The target is coiled-coil domain-containing protein 134 from Schistosoma.

Target sequence: MLAEVPSGRQDDVALKIFQNIINILQESRKILNNTDINSETKNDTIGQAFALTFENTAVLCDLILRFPDVYHSHYDGINEISILLKWSFNLLRESQLMSKSDENILHLTEQELNFVIRDSNYVNEFSSDQKMIREKLRVESARKAKKSSVKRVKKPRLTPVRSEL

Starting antibody Fv, with the heavy chain (HC) and light chain (LC) each numbered sequentially: VH: EVKLLESGGGLVQPGGSQKLSCAASGFNFSRSYMSWVRQAPGKGLEWIGEIGSNSSSINYTPSLKDKFIISRDNAKNTLYLQMSKVRSEDTALYYCARILLGSLGYWGQGTTLTVSS VL: DIVMTQAAFSNPVTLGTSASISCRSSKSLKDSNNLIYLYWYLQKPGQSPQLLIYQNNYRFSGVPDRFSSSGSGTDFTLRISRVEAEDVGVYYCAQGYSKILTFGGGTKLEIK

The predicted pose of the binder on its target:
């Protein structure tokens, strides 16, 4: 269980899981894209490859959102991986099996990967870059709240807090 | 384009200390895992260790753990290798590398450390 | 520590023919999900090493399809079909199964 692992070791475990998921997606794509399989391969082989793709893409999206720094450090800028993920995301959309929650998680993941333009309020609380941005905004908001407390009913000026996203 | 440029090599006396640098550009250094590898003259590759993007994940080859300290300065896009109590067998070409795909995807050209005999 | 073993020299090959380079690990590099943590690097004369193959089955960006790797968990073979003069150099296998990376001793490709 990742939640029971110290933070530094959680990153090591997350990397192993990323490597395994990406391998499963690569191998499943070979099966699903092989046109000769249809003539001699049972429907259960194709069905299994599809199920593996769907299940592992869903897990991958959650893992990318939870460990964005680990993903970005090992996979950013690799065209073959970007093509693989876009293929698997498209397969999920075309499956008609996604829940509303699956659709939301997929859209958040595409924003994290910069496959789509990020919404202006997009924040990933597990991202080192965005933690720095939130800290700067919190400090600035606290400074402004202190300045604005003069001679009128004090209104707290809270730091922008996006930690629950 | 990924660029890694090592520096800080040269001649060092036995028992001395040295700090090597690796200047990085063309990728998001602050998010990247980085590594040091060395190669003694005429010998094979020897992995020294790696450092995670937040410096909290540092792993070393066990036999080298007490000799080397890997660190980074993300504001300067620079990776460091601090070595102490150098010996003649530490004479080598020292490479920095960017970790990708669970492996060493991009390498610098290396900097030579020579320990005088 | 996982020890990676390679012969120092390959059998010499004629340009345009196939070459094979063997690598053995002291421990299986295959995990319970059949992922194989085996990597190949090439160091051309006077150059830095470059990644060729990751996880035994995949070529890194820009690597020609005449390079491939196969293996059974402890025994691995890099195959180079249609060897070209630019393939000369030292080939290293490496394992990424543990937290520490270990290289084989390297195998020099020789051309007749």
């Amino acid at each position: 269980m990742l939640a029971e692992v110290p933070s530094g070791r959680q990153d090591d475990v997350a990397l192993k899981i990323f490597q395994n998921i990406i391998n499963i997606l690569q191998e499943s794509r070979k099966i699903l894209n092989n046109t000769d399989i249809n003539s001699e391969t049972k429907n259960d082989t194709i069905g299994q490859a599809f199920a593996l793709t769907f299940e592992n893409t869903a897990v991958l999206c959650d893992l990318i959102l939870r460990f964005p720094d680990v993903y970005h450090s090992h996979y950013d800028g690799i065209n073959e991986i970007s093509i693989l993920l876009k293929w698997s995301f498209n397969l999920l959309r075309e499956s008609q099996l996604m829940s509303k929650s699956d659709e939301n998680i997929l859209h958040l993941t595409e924003q994290e990967l910069n496959f789509v333009i990020r919404d202006s309020n997009y924040v990933n609380e597990f991202s080192s870059d965005q933690k720095m941005i939130r800290e700067k905004l919190r400090v600035e908001s606290a400074r402004k709240a202190k300045k604005s407390s003069v001679k009128r009913v004090k209104k707290p000026r809270l730091t922008p807090v996006r930690s629950e996203l | 384009e990924v660029k890694l440029l090592e520096s800080g090599g040269g001649l060092v006396q036995p028992g001395g200390s040295q700090k090597l640098s690796c200047a990085a550009s063309g990728f998001n250094f602050s998010r990247s895992y980085m590594s040091w590898v060395r190669q003694a003259p005429g010998k094979g590759l020897e992995w020294i260790g790696e450092i995670g993007s937040n410096s909290s994940s540092i792993n070393y080859t066990p036999s080298l753990k007490d000799k080397f300290i890997i660190s980074r300065d993300n504001a300067k896009n620079t990776l460091y290798l601090q070595m102490s109590k150098v010996r003649s067998e530490d004479t080598a070409l020292y490479y920095c590398a960017r970790i990708l795909l669970g492996s060493l995807g991009y390498w610098g050209q290396g900097t030579t450390l020579t320990v005088s005999s | 520590d996982i020890v990676m073993t390679q012969a120092a020299f390959s059998n010499p090959v004629t340009l345009g023919t196939s070459a094979s380079i063997s690598c053995r690990s002291s421990k299986s590099l295959k995990d319970s999900n059949n992922l194989i943590y085996l990597y190949w690097y090439l160091q051309k004369p006077g150059q830095s090493p470059q990644l060729l193959i990751y996880q035994n089955n995949y070529r890194f960006s820009g690597v020609p399809d005449r390079f491939s790797s196969s293996g059974s968990g402890t025994d691995f073979t890099l195959r180079i079909s249609r060897v070209e003069a630019e393939d000369v150099g030292v080939y290293y296998c490496a394992q990424g199964y543990s937290k520490i990376l270990t290289f084989g001793g390297g195998t020099k490709l020789e051309i007749k």

None of these antibodies has been made or assayed, and all structures and binding effects are predictions.

## Trial 1: HC S57Y

HC S57Y, in CDR-H2, is predicted to bind far worse than the starting design. The serine only grazes target G8 and D12, and the tyrosine variant cannot be placed reliably on the target. The ring may be too bulky here, although there are no dependable contacts to confirm this. The starting sequence remains the working design.

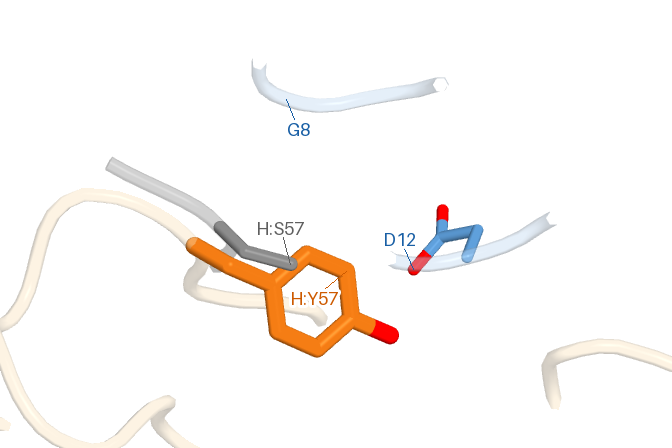
HC S57Y near target G8 and D12, with the old side chain in gray, the new one in orange and target residues in blue. Dashes in these pictures mark polar contacts in a single prediction; some don't hold up in repeat predictions, and the text doesn't count them.

## Trial 2: HC N54Y

With HC N54Y, also in CDR-H2, predicted affinity is higher. The asparagine scarcely reaches target D11, whereas the tyrosine lies against target S128, D129 and M132 and hydrogen-bonds to D129. HC R31 also gains a hydrogen bond to target S127. The larger side chain probably helps by covering a patch that asparagine leaves unused. HC Y54 joins the working design.

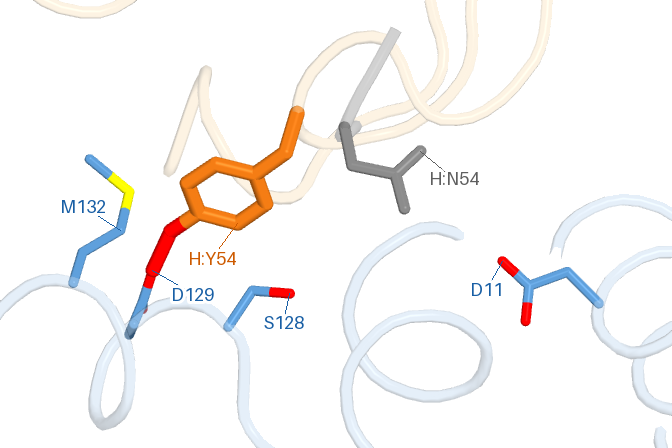
HC N54Y with target D11, S128, D129 and M132.

## Trial 3: HC Y54K

A further edit at that position, HC Y54K, scores below the working design. Lysine forms a salt bridge with target D69, as does HC R31, and a hydrogen bond to target S128. However, the ring's packing against target S128, D129 and M132 is lost. Covering this surface appears to be worth more than the added charge pairs, so tyrosine stays.

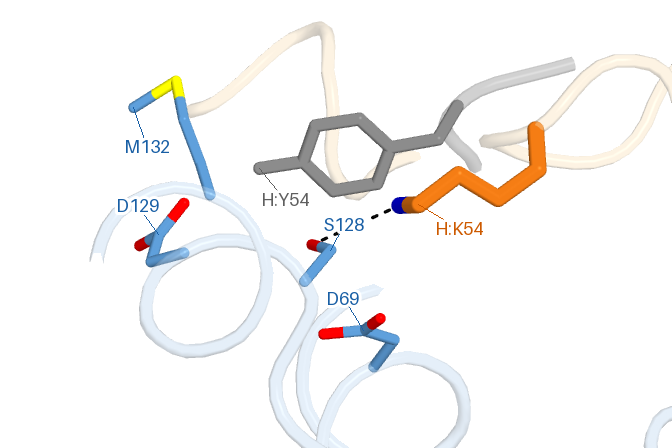
HC Y54K with target D69, S128, D129 and M132.

## Trial 4: LC G96K

The predicted effect of LC G96K, in CDR-L3, is strongly negative. Glycine makes only marginal contact with target K16 in the working design, and the lysine variant yields no trustworthy model of the complex. Glycine fits tight spaces and unusual backbone angles, and either property might be needed here. It is retained.

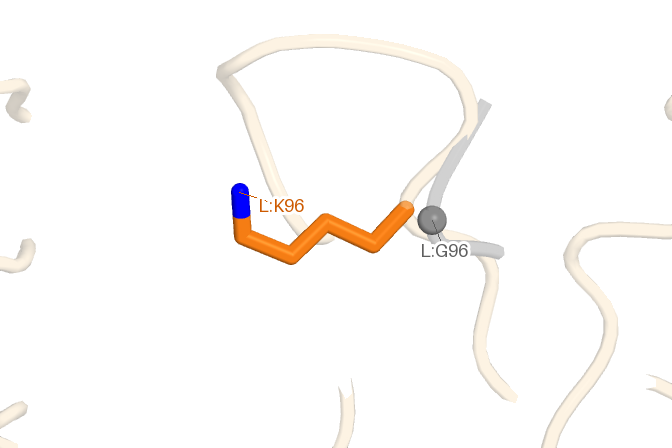
LC G96K laid onto the earlier design's pose, with no target residue near enough to be drawn.

## Trial 5: HC L101Y

Predicted affinity is much lower after HC L101Y, in CDR-H3. Leucine nestles against target Y75, I78 and I81, while its backbone hydrogen-bonds to that of target H74. With tyrosine, the binding arrangement becomes uncertain. A plausible reading is that this hydrophobic patch accommodates leucine but not a longer, rigid ring with a polar tip. The working design keeps leucine.

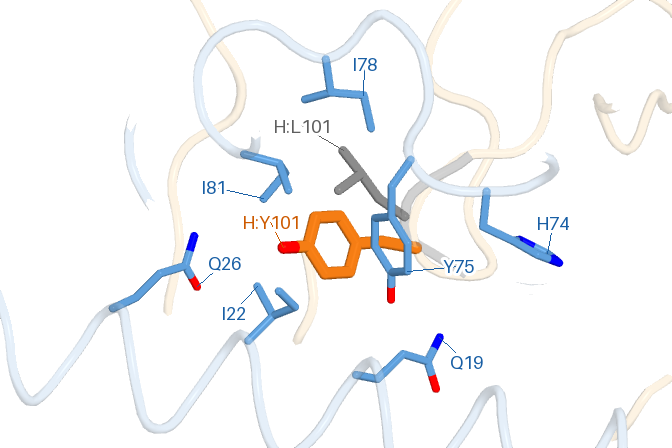
HC L101Y among target residues including H74, Y75, I78 and I81.

## Trial 6: LC Y58R

LC Y58R, in CDR-L2, scores above the working design. Tyrosine hydrogen-bonds to target N23 and E27 and rests against Q26. Arginine preserves that packing, hydrogen-bonds to N23 and Q26, and forms a salt bridge with E27. This pairing seems to outweigh the nearby positive charge of target K30.

Elsewhere, HC R31 gains a salt bridge with target D69, and the HC G102 backbone gains a hydrogen bond to target H74. HC Y54 loses its packing on target D129, while HC R98 and LC N33 lose hydrogen bonds to target D76 and N20, respectively. LC R58 is carried forward.

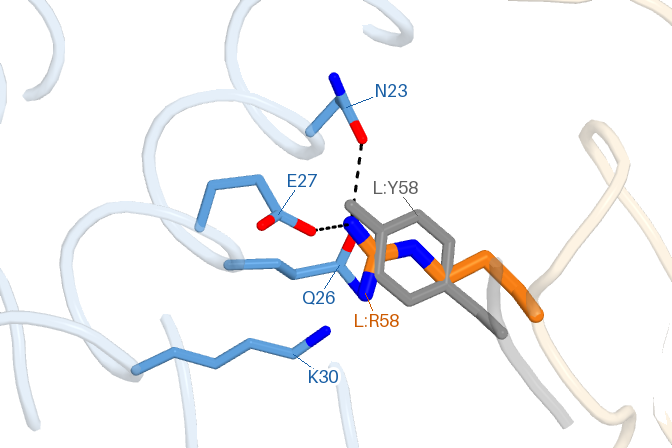
LC Y58R with target N23, Q26, E27 and K30.

## Trial 7: LC Y97T

The CDR-L3 variant LC Y97T is predicted to bind worse. Tyrosine hydrogen-bonds to target K16 through its backbone, but threonine has no lasting contact. Also lost are the packing of LC Y37 on target K16, the HC R31 salt bridge with target E112 and the HC G102 bond to target H74. The ring may hold the loop in position, which would explain how a side-chain edit removes a backbone contact. Tyrosine is kept.

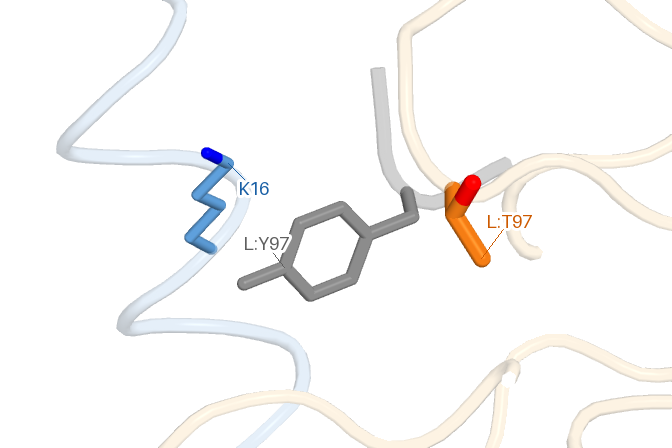
LC Y97T beside target K16.

## Trial 8: HC S53P

HC S53P, in CDR-H2, leaves predicted affinity about the same. Serine just brushes target D69, and proline makes similarly faint contact with target S73. HC R98 regains its hydrogen bond to the target D76 backbone, while the LC G96 backbone loses one to target K16. The loop apparently tolerates proline without profiting from it, and the edit is not adopted.

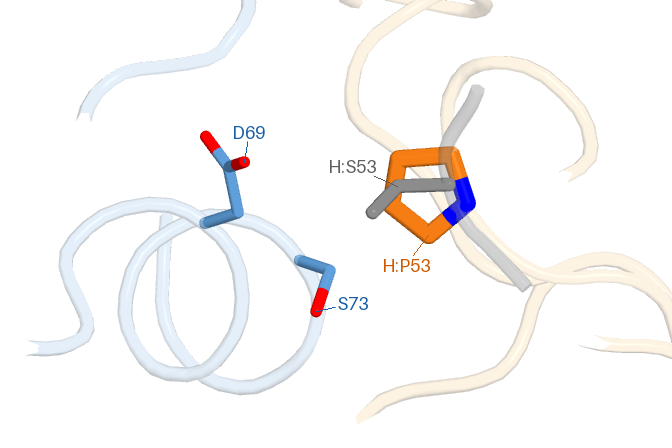
HC S53P with target D69 and S73.

## Trial 9: LC K99D

The charge reversal LC K99D, in CDR-L3, scores about level with the working design. Both side chains lie against target D12, but lysine's salt bridge gives way to a pair of like charges. HC R31 also loses its bridges to target D69 and E112, while HC Y54 recovers packing on target D129. These contacts do not readily explain a neutral result, though salt bridges often contribute little where water competes for the charges. Lysine remains.

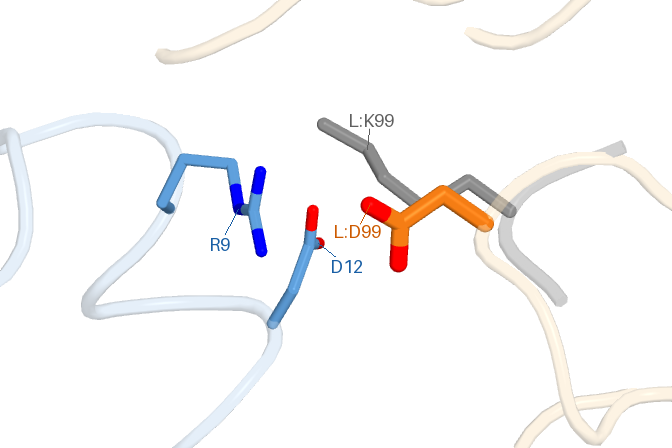
LC K99D with target R9 and D12.

## Trial 10: LC Y37F

For LC Y37F, in CDR-L1, the predicted effect is roughly neutral. Removing the hydroxyl removes a hydrogen bond to target N20, but the ring still sits against target K16 and Q19. The HC R31 bridge to target D69 and the LC G96 bond to target K16 also disappear. The hydroxyl therefore seems dispensable. With no gain, the working design is unchanged.

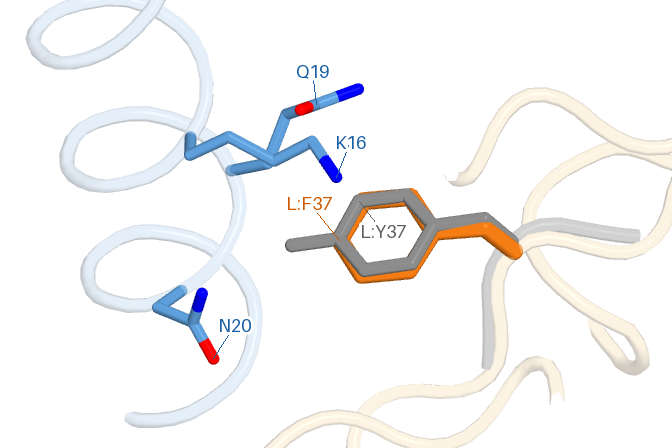
LC Y37F with target K16, Q19 and N20.

## Trial 11: LC D31T

LC D31T, in the same loop, scores far below the working design. Aspartate hydrogen-bonds to target N20, whereas threonine makes no stable contact, and LC Y37 loses its own bond to N20 as well. Since trial 10 suggests that the latter bond is expendable, the cost more likely comes from losing aspartate's bond or its influence on loop shape. Aspartate stays.

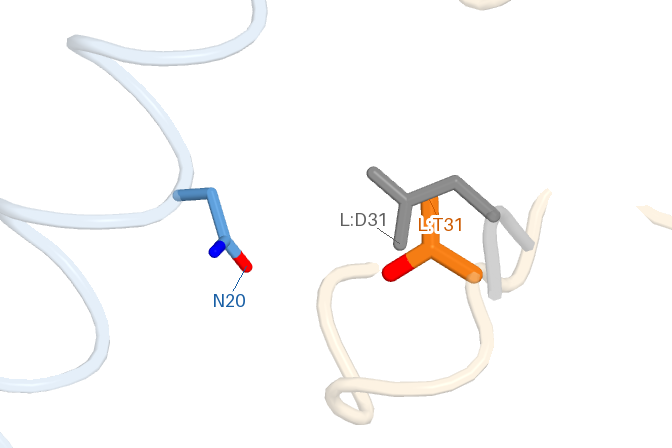
LC D31T beside target N20.

## Trial 12: HC G102L

With HC G102L, in CDR-H3, the antibody is predicted to bind much worse. Leucine adds packing against target L15 and Q19, but glycine's backbone hydrogen bond to target H74 is gone. So are the HC R31 bridges to target D69 and E112 and the LC D31 bond to target N20. Losses on both chains suggest that making room for the side chain disturbs the wider fit. The edit is discarded.

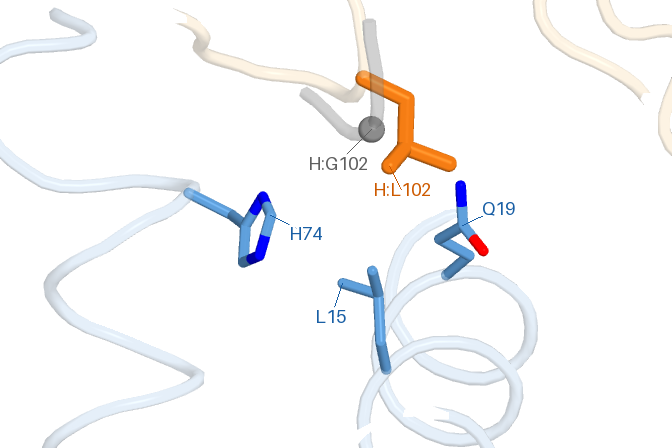
HC G102L with target L15, Q19 and H74.

## Trial 13: LC L35I

LC L35I, in CDR-L1, has a large negative predicted effect. Both isomers contact target Q19, N20 and N23, so their immediate partners do not explain the difference. Elsewhere, HC R98 gains a bond to the target D76 backbone, but the LC D31 bond to target N20, the HC G102 bond to target H74 and the LC Y37 packing on target K16 are lost. Isoleucine branches closer to the backbone and may shift its neighbours. Leucine is retained.

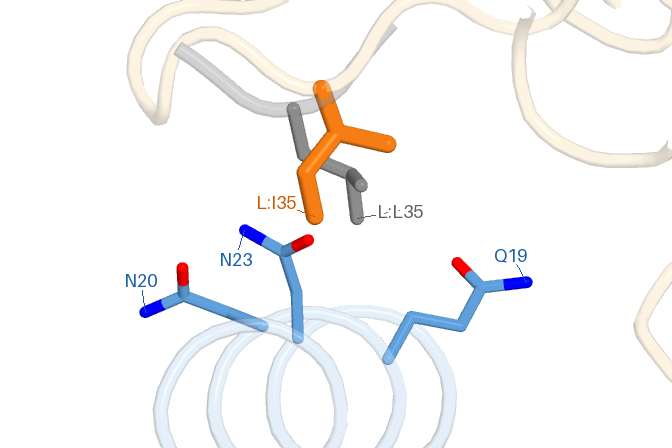
LC L35I with target Q19, N20 and N23.

## Trial 14: HC I99P

HC I99P, in CDR-H3, is predicted to bind better. Isoleucine only skims target S73 and H74, whereas proline settles against both. HC Y33 moves its packing from target S73 to D11, and HC S53 gains a hydrogen bond to target D69. In exchange, HC L100 loses packing on target H74, LC G96 loses its bond to target K16, and HC R31 approaches the like-charged target R118. Proline restricts the backbone and may steady the loop in a shape that fits the target helix. The edit enters the working design.

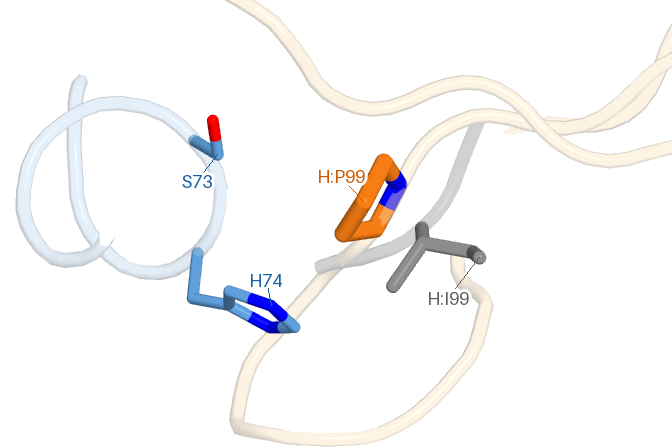
HC I99P with target S73 and H74.

## The resulting design and what the target favors

The best design combines HC N54Y, HC I99P and LC Y58R. Its predicted affinity is far higher than that of the starting design, and its interface is modelled with confidence.

Final sequence: VH: EVKLLESGGGLVQPGGSQKLSCAASGFNFSRSYMSWVRQAPGKGLEWIGEIGSYSSSINYTPSLKDKFIISRDNAKNTLYLQMSKVRSEDTALYYCARPLLGSLGYWGQGTTLTVSS VL: DIVMTQAAFSNPVTLGTSASISCRSSKSLKDSNNLIYLYWYLQKPGQSPQLLIYQNNRRFSGVPDRFSSSGSGTDFTLRISRVEAEDVGVYYCAQGYSKILTFGGGTKLEIK

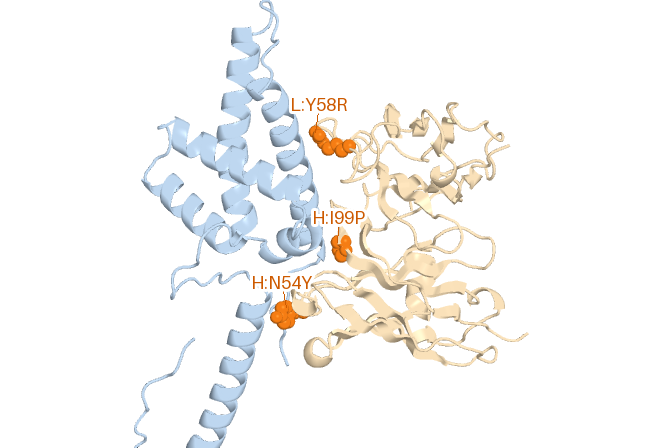
The whole final complex, with the target in pale blue, the binder in pale orange and the side chains that differ from the start as orange spheres.

The predictions favor a closely fitted CDR-H3: proline at HC 99 against target S73 and H74, leucine at HC 101 on target Y75, I78 and I81, and glycine at HC 102 bonding through its backbone to H74. In CDR-H2, they prefer an aromatic tyrosine at HC 54, covering target S128, D129 and M132, to asparagine or lysine.

Along the target helix from K16 to E27, they favor aspartate at LC 31 to bond with N20, leucine at LC 35 to pack beside it, and arginine at LC 58 to pair with E27. Near target K16, tyrosine and phenylalanine serve about equally at LC 37, while LC G96 and Y97 are best preserved.

The edits to avoid are added bulk at HC 57, HC 101, HC 102 and LC 96, and the beta-branched replacements tried at LC 31, LC 35 and LC 97. Proline at HC 53 and a reversed charge at LC 99 make little predicted difference. Overall, the predictions favor adding contacts where there appears to be room while preserving the fit of CDR-H3 and CDR-L1.